Substitutions in a nanobody modelled against a cadherin domain of human protocadherin alpha-9

The nanobody covered a surface of strands and adjoining loops on a cadherin domain of human protocadherin alpha-9, where exposed aliphatic side chains lay among charged and polar groups.

Target sequence: QLHYSVPEEAEHGTFVGRIAQDLGLELAELVPRLFQLDSKGRGDLLEVNLQNGILFVNSRIDREELCGRSAECSIHLEVIVDRPLQVFHVDVEVKDINDNPPVF

Starting nanobody (VHH) sequence: QVQLQESGGGLVQPGGSLRLSCAASGSSSRILIMGWYRQAPGKQREQVATINLKGRTYYADSVKGRFTISRDNAKNTVYLQMNSLKPEDTAVYYCNASFRSIDGELGESWGQGTQVTVSS

Co-folded model of the target and the binder:
């Protein structure tokens, strides 16, 4: 099982992790093995670039919308590959950030 | 416990077309990959085409450009459009599904098979 973290309100393109490398998957096998990231209905907040195997933020993250006032906020994902069928569990913690505006 | 029901096989002349369908039922499982395999007399079962939840596909080299796999996730149904059929495509075609049960366990199901015969 892999664990990553990302700050809340992280913007599109923010690096999350080297998911293919961390799972021991070669870049060349990702497409033939039908690599997919299953968010279990949480939309396309996170995605993997199949050219470099990097997990990144695909849509701006809104911690309050995802987790409300919960102290713990994680996005639970699965990586699925075929030939042979394997499923890997991935957790991405969404870290709270300071919302206080800057003092002028 | 996913059950698979194929349809659409039959006898066709070389150069003809057939469309296979396979409906999955009997489970609240999440079906991760669906596809088609075939077995000709005296040969091993071989992968023909597979498709995942996001629509990414694989095709055997022998069918690329002639066969198209597609999936209707709302109906848990997979289709195989077979064009430009050749006698070498004669086989029993089996639907396959890889799924995750509600308890997180992985499973696999096969259909009973449907005969495709390409003969002049």

All structures and rankings here came from prediction, and no affinity was measured. Residues are numbered sequentially along each chain, not by an antibody scheme, and belong to the nanobody unless labelled as the target's.

Round 1 tested Tyr58→Asp in CDR2, where the tyrosine rested against target Arg83. The variant ranked level with the starting design, which remained the running best. Aspartate formed a salt bridge with target Arg83 and contacted target Pro32 and Leu34, so the new charge pair may only have repaid the loss of the ring.

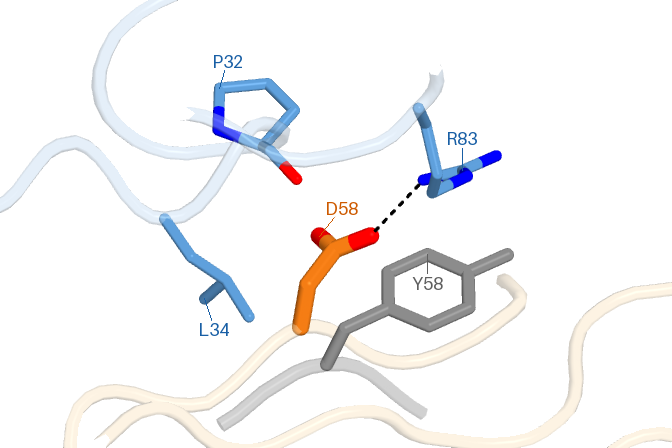
Tyr58→Asp is shown with the old side chain in gray, the new one in orange, and target Pro32, Leu34 and Arg83 in blue. In every panel, a dashed line is a polar contact in that particular model; the discussion ignores those that don't recur across predictions.

Round 2 combined Ser28→Gly + Thr57→Ala. Ser28 in CDR1 had no consistent target contact, and Thr57 in CDR2 only grazed target Leu34. The pair came out ahead in the prediction and was carried forward. Gly28 likewise had no consistent partner and Ala57 still grazed target Leu34, so the contacts did not explain the gain, and neither substitution could be credited alone.

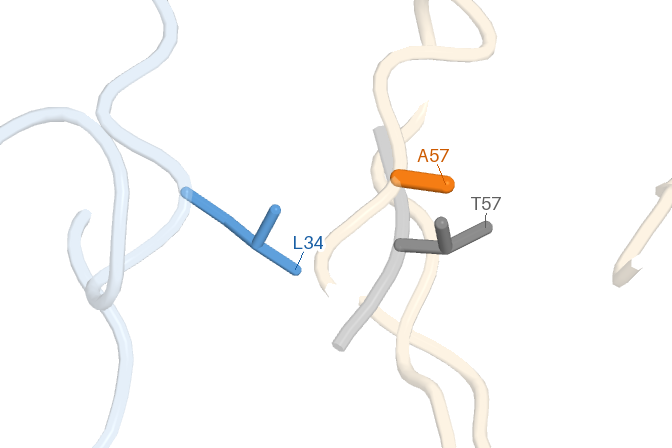
Thr57→Ala is shown beside target Leu34.

In round 3, Phe99→Trp enlarged a CDR3 ring that lightly brushed target Leu85. The ranking hardly moved, and phenylalanine was kept. Tryptophan found no regular contact, suggesting that its extra surface added nothing to the interface.

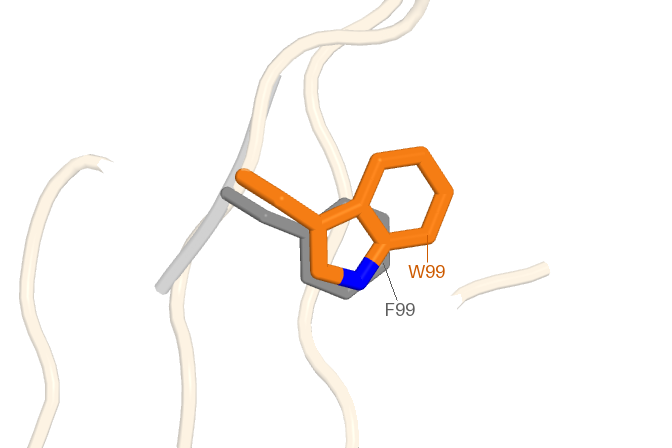
Phe99→Trp is shown with no target residue near enough to draw.

Round 4 applied Tyr58→Asp to the running best, in which the tyrosine now lay against target Val31, Pro32 and Leu34. The calculation had no clear preference, and tyrosine stayed. Aspartate contacted target Leu34 and paired with target Arg83, apparently an even exchange of nonpolar packing for a salt bridge.

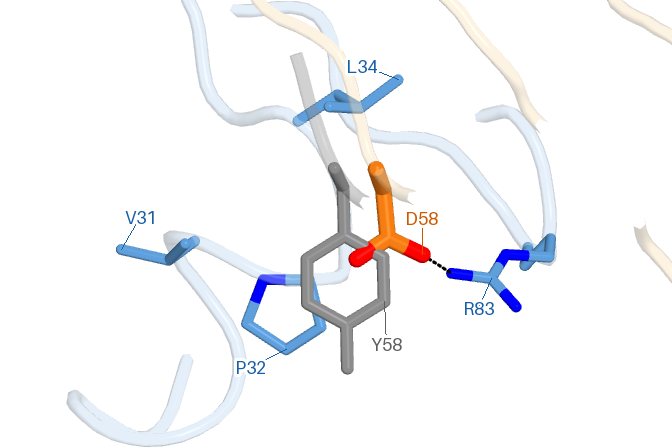
Tyr58→Asp is shown with target Val31, Pro32, Leu34 and Arg83.

Round 5 introduced Asn52→His in CDR2. The asparagine hydrogen-bonded to the backbone of target Leu34 and fitted against target Leu34 and Gln36. The variant ranked far lower than the running best and was dropped. No reliable binding arrangement was predicted, so new contacts could not be assigned, but the imidazole ring may have been too large for a site so close to the target backbone.

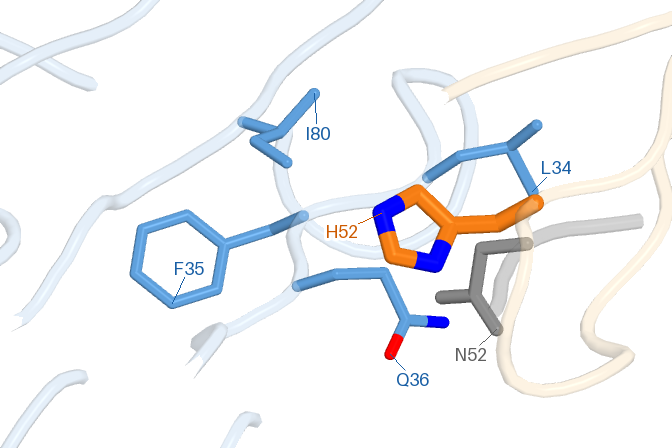
Asn52→His is shown with target Leu34, Phe35, Gln36 and Ile80.

In round 6, Asn52→Phe replaced the same asparagine, with its backbone hydrogen bond and its fit against target Leu34 and Gln36. The calculation strongly disfavored the change, and it was discarded. Again the nanobody could not be placed with confidence. Similar outcomes for a polar ring and a nonpolar one were consistent with crowding.

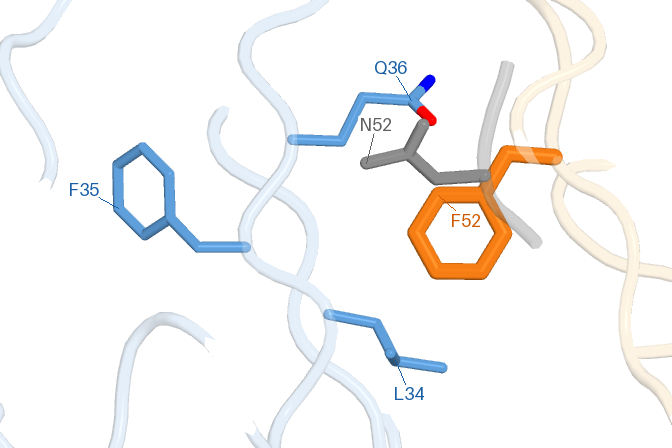
Asn52→Phe is shown with target Leu34, Phe35 and Gln36.

Round 7 made Gly107→Lys at a CDR3 position in marginal contact with target Leu85. It came out behind, and glycine was retained. Lysine had no lasting target partner. Elsewhere, Lys54 lost a hydrogen bond to the backbone of target Leu37, while Tyr58 gained packing and a hydrogen bond with target Arg83. Glycine may have allowed a loop shape that lysine disturbed, although these mixed changes did not establish a cause.

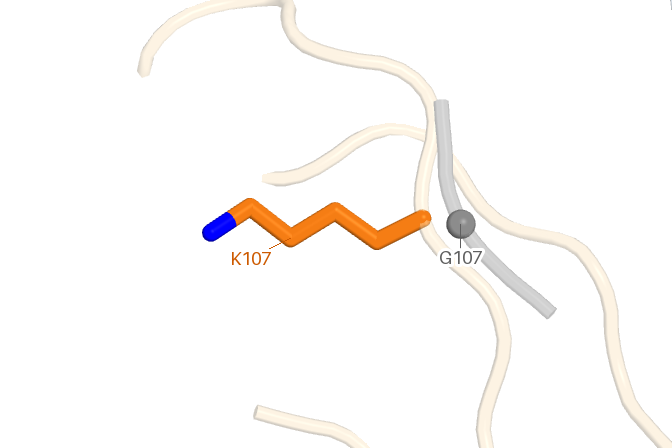
Gly107→Lys is shown with no target residue in drawing range.

Round 8 tested Asn52→Val, removing the amide that lay against target Leu34 and Gln36 and bonded to the backbone. The variant ranked about even with the running best, which was unchanged. Valine packed against target Gln36, Thr50 gained contact with target Leu34, and Leu53 met target Asp38. Against this, Lys54 lost its bond to target Leu37, Tyr58 left target Pro32, and Arg100 approached the like-charged target Lys40. The hydrogen bond at position 52 thus seemed dispensable, making bulk the likelier problem with the two rings.

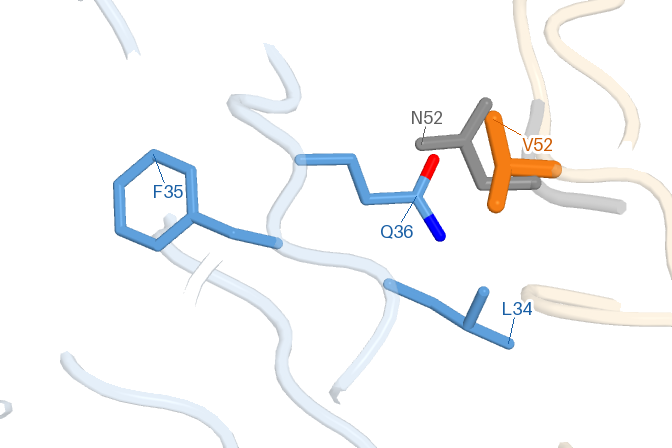
Asn52→Val is shown with target Leu34, Phe35 and Gln36.

In round 9, Leu106→Phe altered a CDR3 residue seated on target Leu85 and Val87. The design ranked lower and was set aside. Phenylalanine reached the same partners, while Arg100 came near target Lys40. The aliphatic patch may have suited the shape of leucine better; repulsion was a doubtful explanation on its own, since the same charges had approached in round 8 without a net penalty.

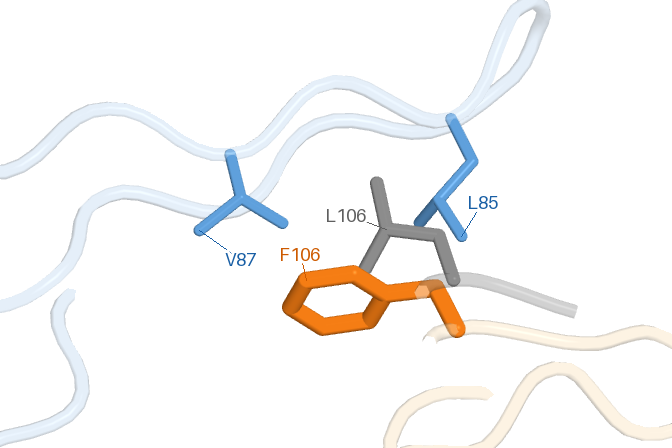
Leu106→Phe is shown against target Leu85 and Val87.

Round 10 introduced Ser98→Lys in CDR3, where serine contacted target Leu85. The calculation favored the variant, which became the running best. Lysine kept that contact and added packing and a salt bridge with target Asp82, while Tyr58 gained packing and a hydrogen bond with target Arg83. The long side chain probably suited this loop because its methylene groups could lie along the leucine while its amine reached the carboxylate.

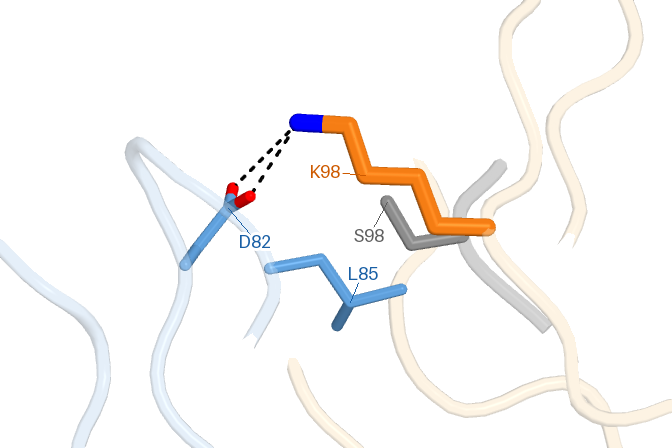
Ser98→Lys is shown with target Asp82 and Leu85.

Round 11 tried Thr50→Tyr in CDR2, at a residue that only skimmed target Leu34 and Asp82. The prediction put it behind the running best, so threonine remained. Tyrosine engaged those residues no more closely, and packing was lost between Asn52 and target Leu34 and between Tyr58 and target Pro32. The ring may have displaced its neighbors without supplying useful contact itself.

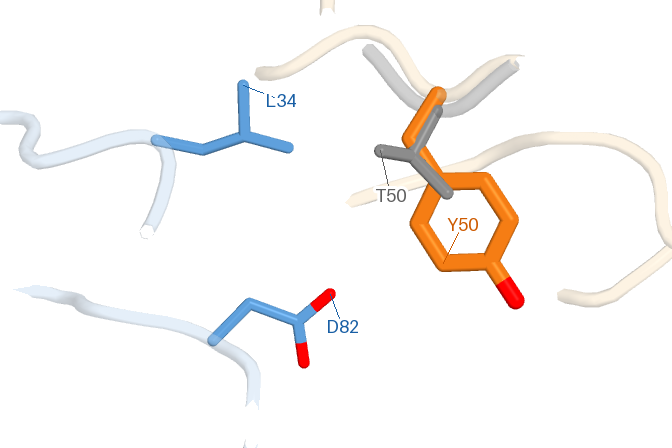
Thr50→Tyr is shown with target Leu34 and Asp82.

In round 12, Arg100→Leu replaced a CDR3 arginine that formed a salt bridge with target Glu78. The ranking was essentially unchanged, and arginine was kept. Leucine scarcely reached the glutamate and Leu106 lost contact with target Val87, but Arg30 now paired with target Glu78, which may have compensated.

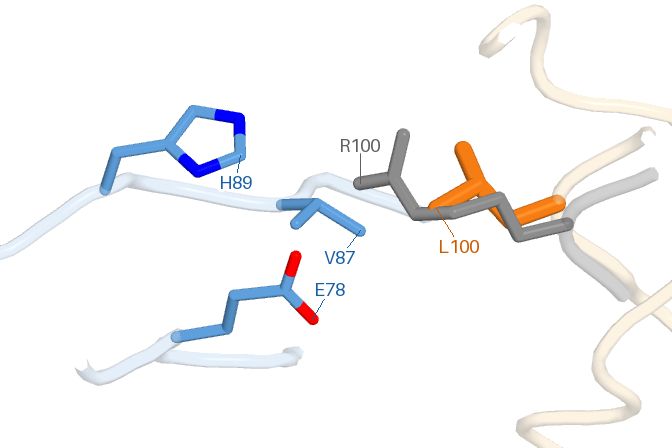
Arg100→Leu is shown with target Glu78, Val87 and His89.

Round 13 made Arg56→Asn in CDR2, where arginine leaned on target Leu50. Neither version came out clearly ahead, and the running best stood. Asparagine made only glancing contact with target Leu34, Phe35 and Leu50, implying that the original packing contributed little.

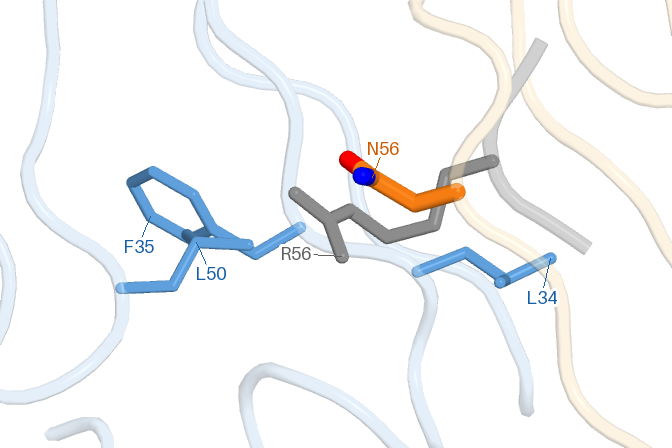
Arg56→Asn is shown with target Leu34, Phe35 and Leu50.

Round 14 tested Ile51→Val, shortening a CDR2 residue at the fringe of target Leu34. The variant ranked about the same and was not adopted. Valine was equally peripheral, so the missing carbon probably mattered little to the interface.

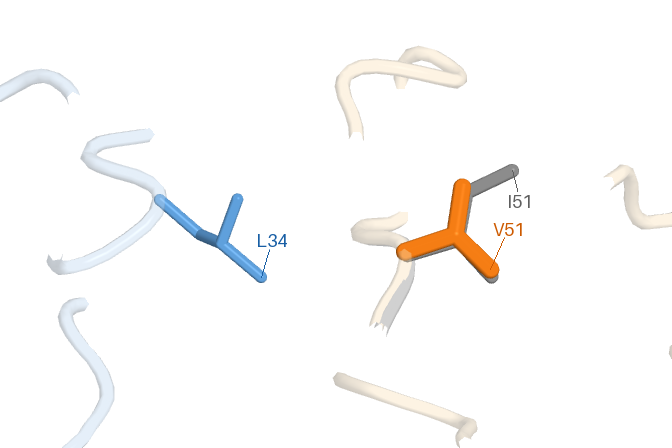
Ile51→Val is shown beside target Leu34.

Round 15 combined Arg30→Phe + Ala57→Leu. Arg30 in CDR1 formed a salt bridge with target Asp38, whereas Ala57 just brushed target Leu34. The pair was disfavored by the calculation, and neither was kept. Each new residue made only slight contact with its predecessor's partner. Leu53 lost its backbone hydrogen bond to target Gln36 and Tyr58 its hydrogen bond to target Arg83, although framework Gln47 gained packing on that arginine. Loss of the salt bridge was a plausible cause, but it could not be separated from the added bulk at position 57.

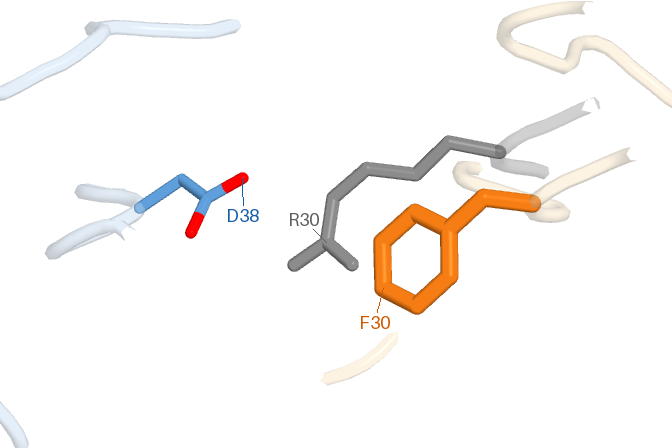
Arg30→Phe is shown beside target Asp38.

In round 16, Ile33→Phe changed a CDR1 residue that rested on target Asp82. The design ranked higher and became the running best. Phenylalanine spread across target Leu34, Ile80, Val81, Asp82 and Leu85, and Thr50 settled against target Leu34, while Tyr58 lost contact with target Pro32. The broad ring probably covered a largely hydrophobic patch that isoleucine had been unable to span.

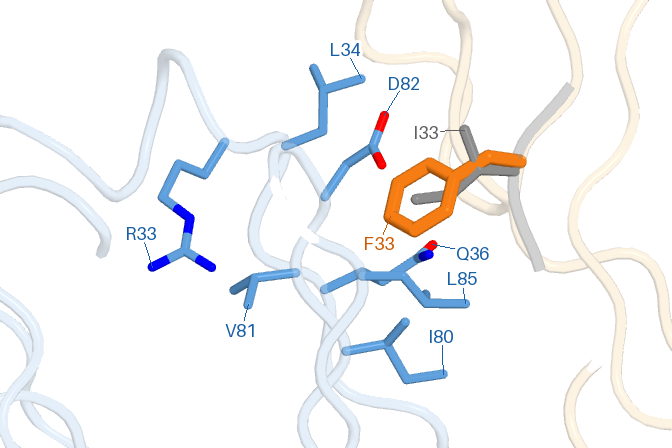
Ile33→Phe is shown with target Arg33, Leu34, Gln36, Ile80, Val81, Asp82 and Leu85.

Round 17 applied Tyr58→Asp where tyrosine now packed against target Leu34 and Arg83 and hydrogen-bonded to the latter. The two designs ranked alike, and tyrosine was retained. Aspartate kept contact with target Leu34 and formed a salt bridge with target Arg83, while Arg100 drew near target Lys40. As in the earlier backgrounds, the ring and the charge pair appeared to be of similar value.

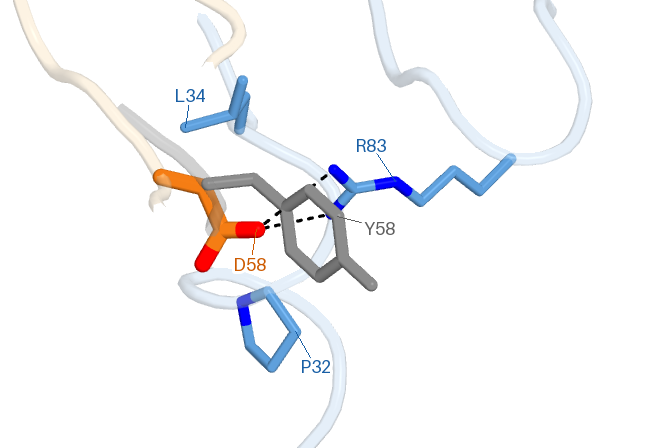
Tyr58→Asp is shown with target Pro32, Leu34 and Arg83.

The best design overall came from round 16 and carried Ser28→Gly + Ile33→Phe + Thr57→Ala + Ser98→Lys. It ranked far higher than the starting nanobody, and its interface was predicted with confidence.

Final sequence: QVQLQESGGGLVQPGGSLRLSCAASGSGSRILFMGWYRQAPGKQREQVATINLKGRAYYADSVKGRFTISRDNAKNTVYLQMNSLKPEDTAVYYCNAKFRSIDGELGESWGQGTQVTVSS

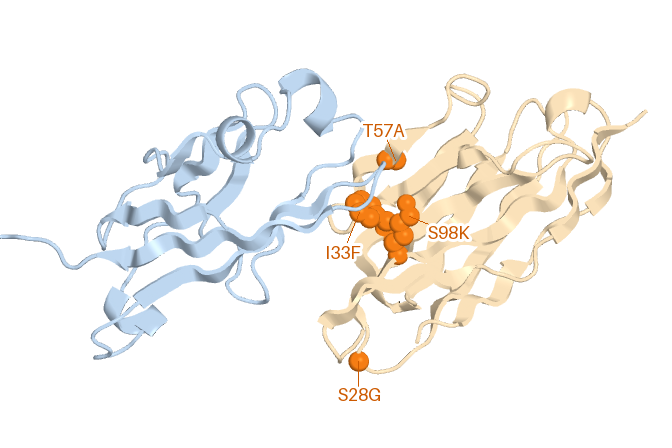
The whole final complex is shown with the target in pale blue, the nanobody in pale orange, and the side chains that differ from the start as orange spheres.

Overall, the predictions favored a binder that covered the target's hydrophobic patch and met the surrounding acidic residues with positive charges. The clearest preferences were an aromatic ring at position 33, spanning target Leu34, Ile80 and Leu85, and lysine at position 98, reaching target Asp82. Leucine at position 106 covered target Leu85 and Val87, and Leu32 and Leu53 made backbone hydrogen bonds to target Gln36. Arg30, Lys54 and Arg100 paired with target Asp38, Glu47 and Glu78, respectively, although Arg100 was replaceable and Lys54 was never varied. Target Arg83 was served about equally by tyrosine or aspartate at position 58. Gly28 and Ala57 were supported only as a pair.

The predictions also favored a compact side chain, asparagine or valine, at position 52, where rings were the changes most clearly to avoid. They disfavored tyrosine at 50, phenylalanine at 106, lysine at 107, and phenylalanine at 30 together with leucine at 57. Larger side chains came out ahead only where they reached additional target residues.